# Mutating an antibody Fv against GemA

The target was the regulatory protein GemA from Gracilinema caldarium: MESLQKQTWMKLIHTARRQLNLDDEAYRSILQGAAGVASSKDLQTSNQFDEVMKAFKNLGFRYRQKQEVILPNRASKAQIAYIKKLWDLGSRTKTEAGLRHFLQRIAHVDHVNFLTKQQASAVILALQDVTKKAQKEEPNQDSIK

The starting Fv (heavy chain H: and light chain L:, each numbered sequentially): VH: DVQLQESGPGLVKPSQSLSLTCSVTGYSITSAGNWNWIRQFPGNKLEWMGYIGYDGSTRYNPSLKNRVSITRDTSKNQFFLKLNSVTAEDTARYYCTREILGFDYWGQGTLVTVSA VL: DIVMTQSQKFMSTSVGDRVSITCKASQNVDEFVAWYQQKPGQSPKLLIYSASSRHTGVPDRFTGSGSGTDFTLTINNMKSEDLADYFCQQDDGYPFTFGAGTKLELK

This is the structural model for those sequences.
Amino acid sequence: MESLQKQTWMKLIHTARRQLNLDDEAYRSILQGAAGVASSKDLQTSNQFDEVMKAFKNLGFRYRQKQEVILPNRASKAQIAYIKKLWDLGSRTKTEAGLRHFLQRIAHVDHVNFLTKQQASAVILALQDVTKKAQKEEPNQDSIK
Amino acid sequence: DVQLQESGPGLVKPSQSLSLTCSVTGYSITSAGNWNWIRQFPGNKLEWMGYIGYDGSTRYNPSLKNRVSITRDTSKNQFFLKLNSVTAEDTARYYCTREILGFDYWGQGTLVTVSA
Amino acid sequence: DIVMTQSQKFMSTSVGDRVSITCKASQNVDEFVAWYQQKPGQSPKLLIYSASSRHTGVPDRFTGSGSGTDFTLTINNMKSEDLADYFCQQDDGYPFTFGAGTKLELK
């Protein structure tokens, strides 16, 4: 439990460091100032993590689609396309920021490109559940695994 | 379809711990989404307490000053709230909820009174 | 914490009216606001997510609008079953926070 949560925190923090192009001194200064730790592996609480991410956001950190590292067992192109289609059915605002926010809240990943095949299947099931009425109005919609 | 049901003692003495169970049917708590606890005080104020995610990660409201923990038992499809060192100010109706697009399924809520 | 302010605690209305309930966030929350309806003795029910997206099964007379700091829930053609408390909630940042609620009452 703790190691899975810490892995997620470290991934997000390192993504922010890369986007902001922070050298080691600046990076560690931000961690120390925001959470009182010298390394992302030393985070113990969600509150510490939140303060670190707030500091990065204040420095201009934003998620972008092409900055994400491709993970092993990555979601298929078809799964990603279907997630985007289901998102468009359920949201009146069809923004990348909206989809990214949803994935951060529900799948705990920063971008659709960070989803594994298993995570993408879980997201598809969740979106299918919340958009059932809208899907019944779409002709010939196939599930994508 | 998806149903959530809170259970636990309705009366807790000050300084003790409040423990609640949410039983979920119709959807696996390991599917994408967050499993939240929200309480409603007398006077109707709603307060988000925290969640446990489909992946087991947790997040808590800092206003609870680390008194809260949320755990789960995936084999029973249940998740749990523990709130330590309760006072009369913790008297509220406690809800468990699913978060996907908003808090879309809520339990009926269980009233917990903290009284000597 | 992001404060969600519903400036009107009570609103008087009549069946058939168009009613607008407002909510103001203490900082920019983009479109990440939801609206909930709660009737006496019941759990809150989701109406709107992402400022304007209607939850499954919510009647078309409920519409949400706004972005940034100012948000509105509008009920067109008010019906007696719409008499309830209405809460806004932001999910842009942790902790998630709710407005204090607006109670719709008959004139």

All structures and binding effects here were predicted by a model, and experiments might show something different.

1. With H:Gly33→Val and H:Ile100→Pro, the binder was expected to bind less tightly than the parent sequence, the best design so far. In CDR-H3, H:Ile100 had rested on the target's hydrophobic Phe102, Ala126 and Val130, while H:Gly33 in CDR-H1 had grazed Ile106. The variant could not be placed reliably. Both mutations restrict the backbone, so they may have distorted these loops.

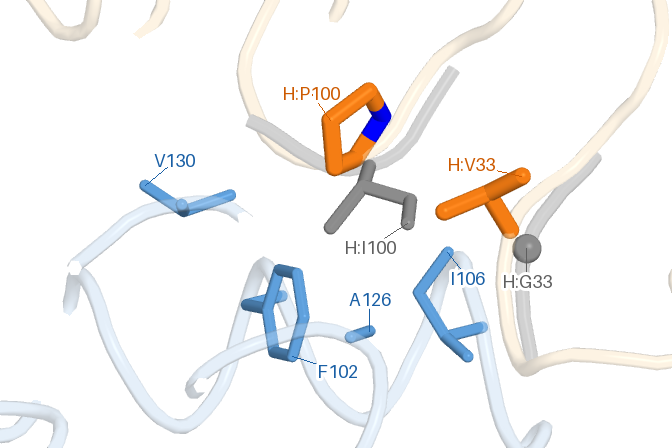
H:Ile100→Pro and H:Gly33→Val near target Phe102, Ile106, Ala126 and Val130, with old side chains gray, new ones orange and target residues blue. The close-ups each come from a single predicted structure, whose polar contacts are dashed; the description keeps to bonds found in a majority of the models.

2. Carrying H:Ile100→Leu and L:Phe32→Pro, the binder was predicted to bind the target less readily. The ring of L:Phe32 in CDR-L1 had lain against a target helix at Gly98 and His101. No dependable complex emerged. Leucine kept H:100 hydrophobic, so trading the ring for proline seemed the harsher change, but the trial did not separate them.

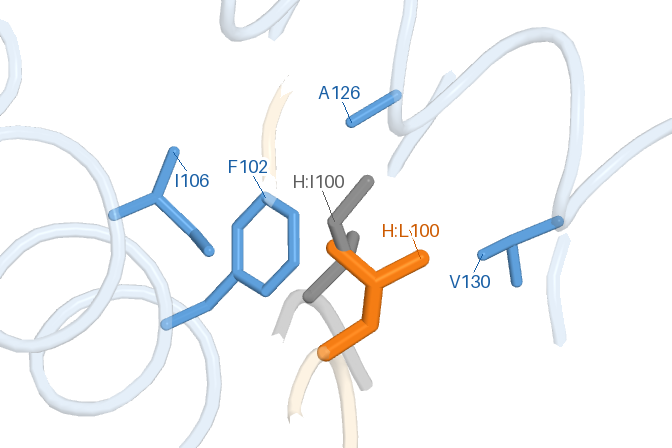
H:Ile100→Leu beside target Phe102, Ile106, Ala126 and Val130.

3. With H:Ala32→Trp and L:Ser53→Trp in place, the target was predicted to be engaged worse than by the parent sequence. H:Ala32 had sat against target Ala122 and Val123, and L:Ser53 in CDR-L2 had brushed Ser91 and Arg92. The variant's position was uncertain, perhaps because tryptophan was too bulky for one or both sites.

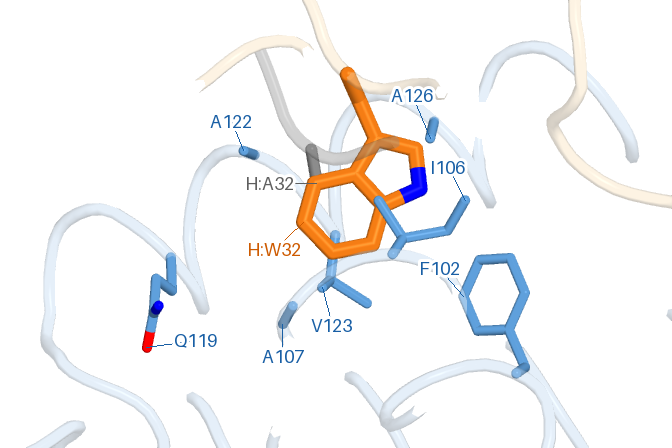
H:Ala32→Trp among target Gln119, Ala122, Val123 and Ala126.

4. For H:Tyr51→Leu, H:Tyr54→Pro, H:Glu99→Thr and H:Tyr105→Lys, predicted binding was lower. Only H:Tyr51 in CDR-H2 had made substantial contact, against target His108. H:Tyr54 and H:Glu99 had touched the target lightly, and H:Tyr105 had no steady partner. Without a trustworthy structure, the loss could not be traced to any one mutation. The starting Fv remained the parent sequence.

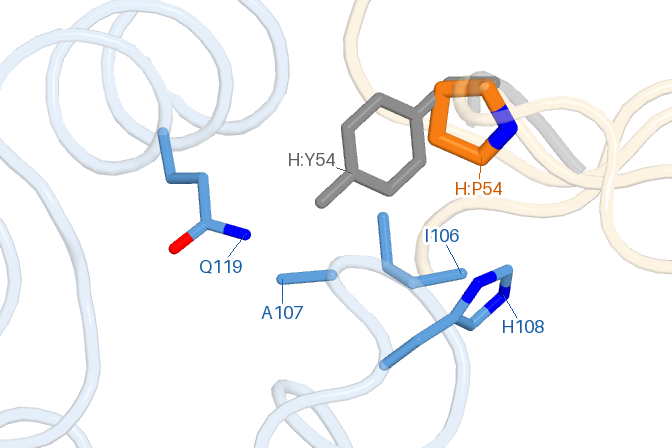
H:Tyr54→Pro laid onto the parent's pose, near target Ile106, Ala107, His108 and Gln119.

5. With H:Ser57→Asn and L:Phe96→Leu, the binder was expected to bind more tightly. The mutated residues did not explain this: H:Asn57 in CDR-H2 lost serine's hydrogen bond to target His108, and L:Leu96 in CDR-L3 leaned on Arg105 as phenylalanine had. However, target Arg105 exchanged hydrogen bonds with the L:Asp91 and L:Asp92 backbones for a salt bridge to H:Glu99 and a hydrogen bond to L:Tyr94. Better pairing of its charge plausibly helped. Both mutations were kept.

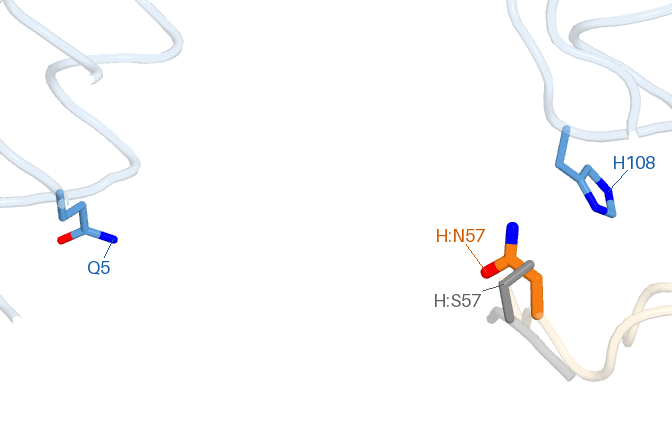
H:Ser57→Asn with target Gln5 and His108.

6. Given H:Ile100→Asn and L:Ser53→Asp, the binder was predicted to bind less readily than the new parent sequence. H:Asn100 hydrogen-bonded to the backbone of target Ala126 but gave up isoleucine's packing on Phe102 and Val130. L:Asp53 kept a hydrogen bond to the target's Arg92 backbone and added packing there. Elsewhere, H:Tyr27 and H:Glu99 lost packing on target Asp129 and Ile106, respectively. The lost nonpolar contact probably outweighed the gains, and the pair was dropped.

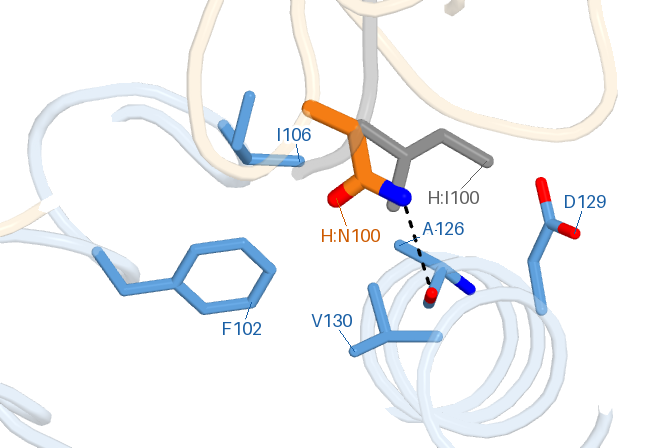
H:Ile100→Asn facing target Phe102, Ala126, Asp129 and Val130.

7. With H:Gly33→Phe and L:Ser53→Asp in place, modelled engagement was far worse than with the parent sequence, and no reliable binding mode appeared. L:Asp53 had been accommodated in trial 6, so suspicion fell on H:Phe33. In these surroundings, a large ring may have lacked room where glycine had just reached target Ile106.

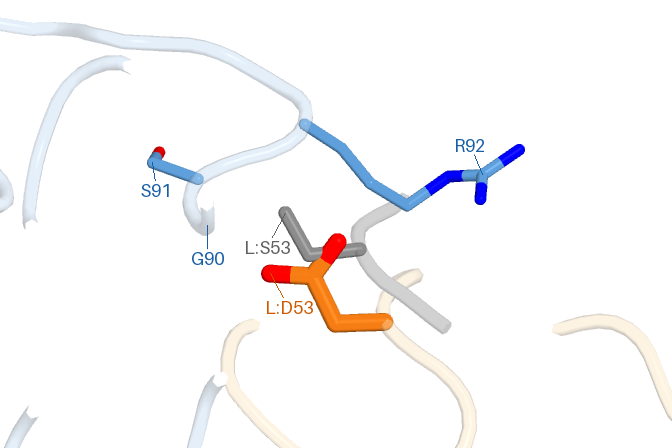
L:Ser53→Asp beside target Gly90, Ser91 and Arg92.

8. For H:Gly33→Phe, H:Ile100→Asn, H:Leu101→Phe and L:Ser53→Asp, predicted binding was higher. The binder shifted on the target. In CDR-H3, H:Phe101 retained leucine's contacts with target Trp87, Phe102 and Val130 and also reached Arg92 and Leu127. H:Phe33 lay on target Ala126 and Asp129, H:Asn100 hydrogen-bonded to the Ala126 backbone, and L:Asp53 bonded to both backbone and side chain of Thr93. Two hydrogen bonds to target His108 were lost.

Three of these mutations had already appeared in losing variants, so their value seemed to depend on context. Perhaps the larger H:Phe101 made up for isoleucine's missing hydrophobic contact while the shift gave H:Phe33 room. All four entered the parent sequence.

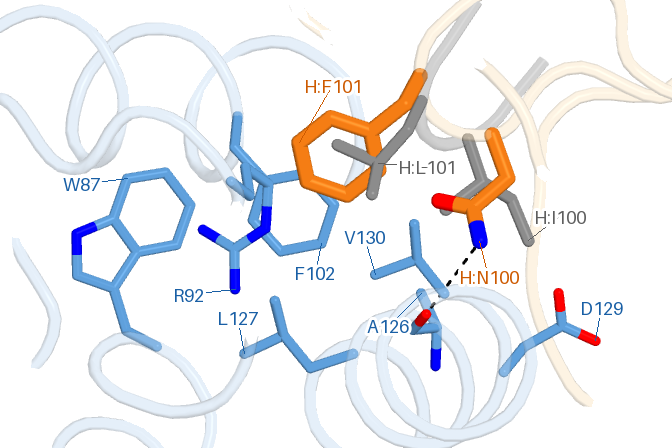
H:Leu101→Phe and H:Ile100→Asn with target Trp87, Arg92, Phe102, Ala126, Leu127 and Val130.

9. Bearing H:Asn100→Asp and L:Tyr49→Phe, the binder was predicted to bind far less readily, and its placement became unreliable. Unlike asparagine, aspartate cannot donate a side-chain hydrogen bond to the target's Ala126 backbone, and it would bring negative charge near Asp129. That was a plausible cause, although the framework residue L:Tyr49, which had rested on target Arg92, also lost its hydroxyl.

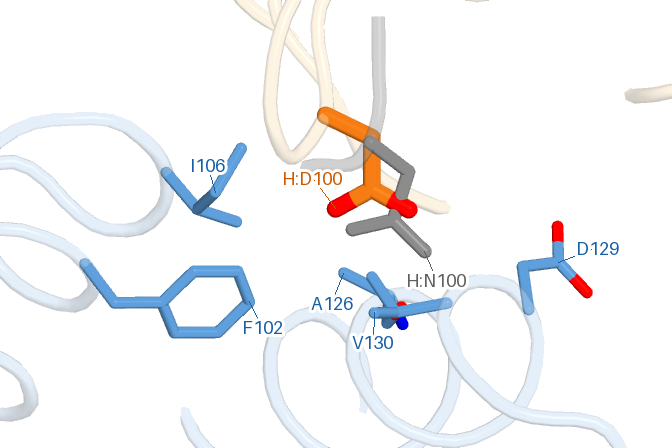
H:Asn100→Asp near target Phe102, Ala126, Asp129 and Val130.

10. With H:Arg98→Asp and L:Thr56→Tyr, the binder was expected to bind far less tightly. The charge reversal in CDR-H3 removed a salt bridge to target Asp129, leaving H:Asp98 without a steady partner. In CDR-L2, L:Tyr56 still touched target Lys133 but lacked threonine's hydrogen bond to its backbone. L:Asp91 also lost its salt bridge to target Arg105. A new hydrogen bond from H:Asn100 to Asp129 apparently could not offset these losses.

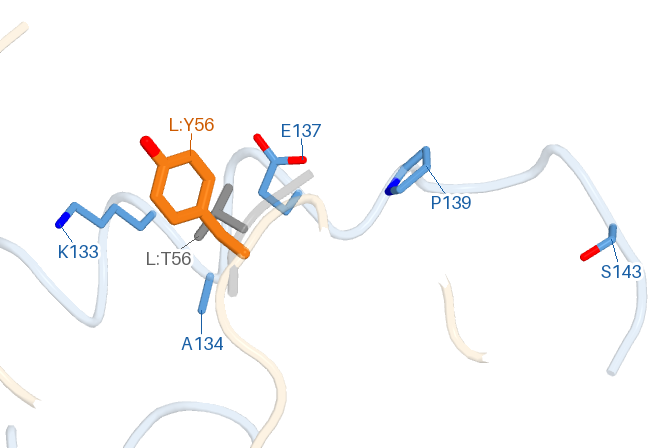
L:Thr56→Tyr beside target Lys133, Ala134 and Glu137.

11. With H:Phe101→Leu and L:Asp91→Gly in place, the target was predicted to be engaged far worse than by the parent sequence. No convincing complex was found. One mutation shrank the side chain covering the target's hydrophobic patch, and the other removed a CDR-L3 side chain that had touched target His101 and paired with Arg105. Either loss could have been responsible.

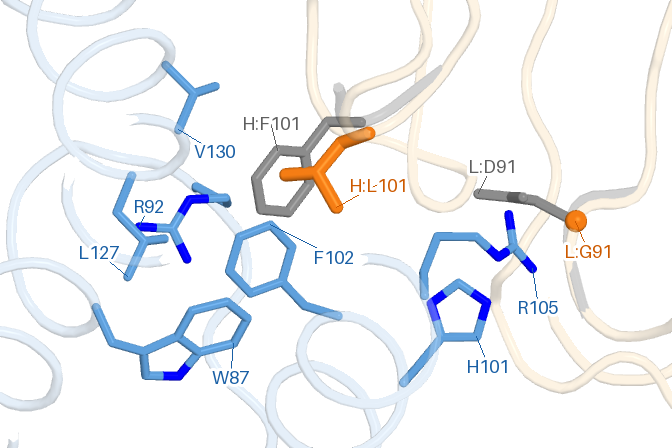
H:Phe101→Leu and L:Asp91→Gly laid onto the parent's pose, with target Trp87, His101, Phe102 and Arg105.

12. For L:Phe32→Arg and L:Asp53→Asn, predicted binding was about steady. L:Phe32 had covered target Ala97, Gly98 and His101; in a shifted pose, arginine packed against His101 and hydrogen-bonded to it. L:Asn53 bonded to target Ser91 instead of Thr93. Other light-chain contacts were lost while the heavy chain gained some at target His108, Gln119 and Leu125, perhaps an even trade. The parent sequence was retained.

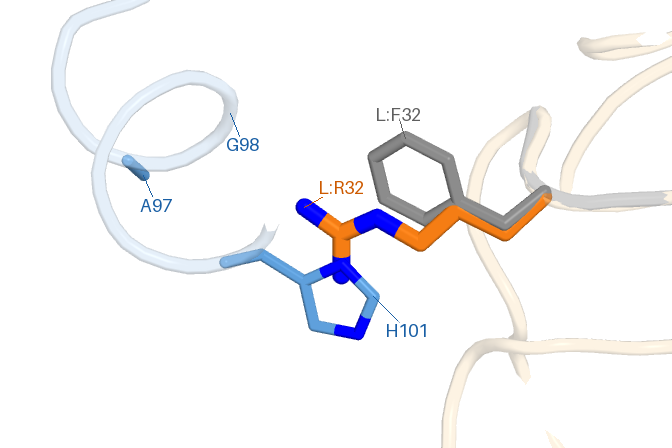
L:Phe32→Arg near target Ala97, Gly98 and His101, with the parent laid onto the new pose.

13. With H:Tyr54→Phe, H:Asn100→Trp, L:Phe32→His and L:Thr56→Glu, the binder was expected to bind far less tightly. All four old residues had contacted the target, H:Tyr54 at Gln118 and Ala122, and the variant had no dependable pose. Tryptophan may have crowded target Ala126 while forfeiting asparagine's hydrogen bond, but its effect was not isolated.

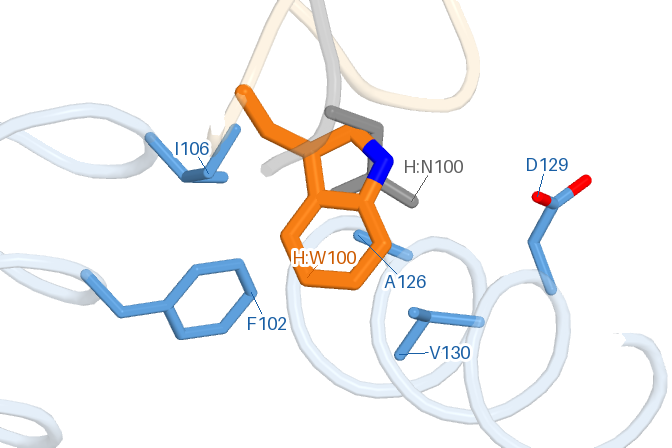
H:Asn100→Trp laid onto the parent's pose, near target Phe102, Ala126, Asp129 and Val130.

14. Carrying L:Asp30→Asn and L:Thr56→Asn, the binder was predicted to bind the target more readily. Position L:30 in CDR-L1 made no steady contact before or after losing its charge. L:Asn56 lay against target Lys132, replacing threonine's contacts with Lys133. Elsewhere, H:Ala32 gained packing on target Leu125, and L:Asp91 lost packing on His101. These exchanges did not clearly explain the gain. Both mutations were carried forward.

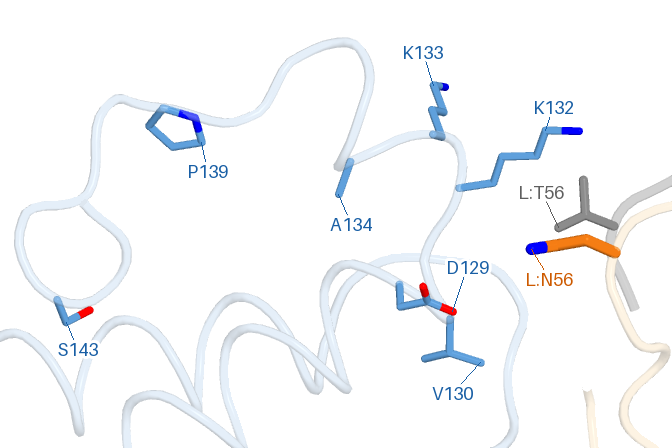
L:Thr56→Asn among target Val130, Lys132, Lys133 and Ala134.

15. With H:Phe33→Ala and L:Asn56→Thr in place, modelled engagement was far worse than with the parent sequence, and the binder could not be positioned reliably. Earlier parents had tolerated L:Thr56, so the likelier cause was removing the ring from target Ala126 and Asp129. Although glycine had once sufficed at H:33, the shifted interface may have come to depend on phenylalanine.

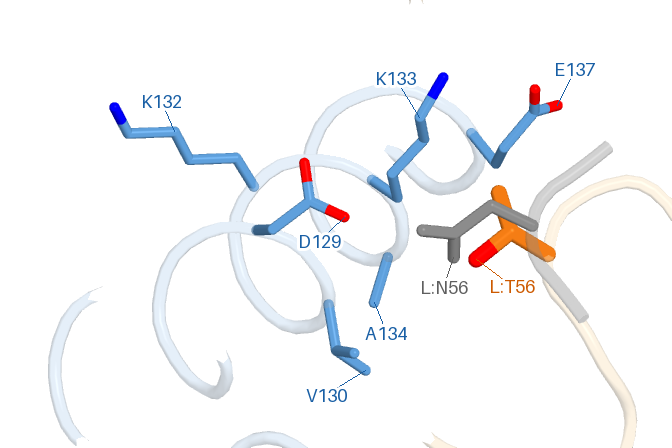
L:Asn56→Thr near target Val130, Lys132, Lys133 and Ala134.

The best design came from trial 14 and was predicted to bind far better than the starting Fv: VH: DVQLQESGPGLVKPSQSLSLTCSVTGYSITSAFNWNWIRQFPGNKLEWMGYIGYDGNTRYNPSLKNRVSITRDTSKNQFFLKLNSVTAEDTARYYCTRENFGFDYWGQGTLVTVSA VL: DIVMTQSQKFMSTSVGDRVSITCKASQNVNEFVAWYQQKPGQSPKLLIYSASDRHNGVPDRFTGSGSGTDFTLTINNMKSEDLADYFCQQDDGYPLTFGAGTKLELK

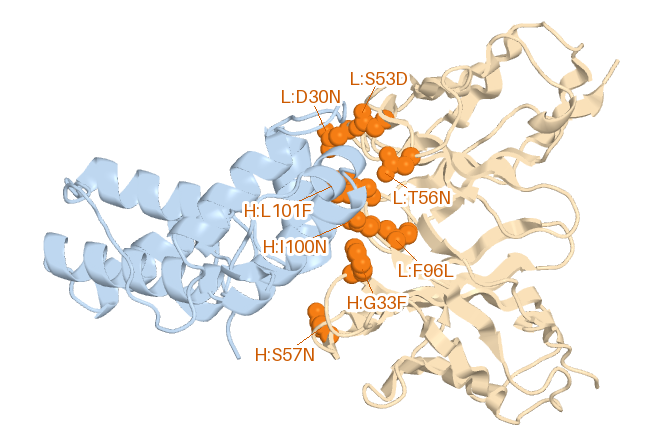
The final complex, with the target pale blue, the binder pale orange and side chains that differ from the start as orange spheres.

The predictions favored aromatic side chains on the target's helices: H:Phe101 over Trp87, Phe102, Leu127 and Val130, and H:Phe33 over Ala126 and Asp129. These succeeded as a set with a neutral hydrogen-bond donor, H:Asn100, at the Ala126 backbone and a small polar residue, L:Asp53, at the loop containing Thr93. The favored designs also matched the target's charges, with H:Arg98 opposite Asp129, and H:Glu99 and L:Asp91 around Arg105, supported by L:Tyr94. Asparagines at L:30 and L:56 were favored together, for unclear reasons.

The predictions disfavored variants with proline in the contacting loops, tryptophan at H:32, H:100 or L:53, an acid at H:98 or H:100, or trimmed side chains at H:33, H:101 or L:91. Each of these was tried alongside other mutations, so the warnings apply most firmly to those combinations.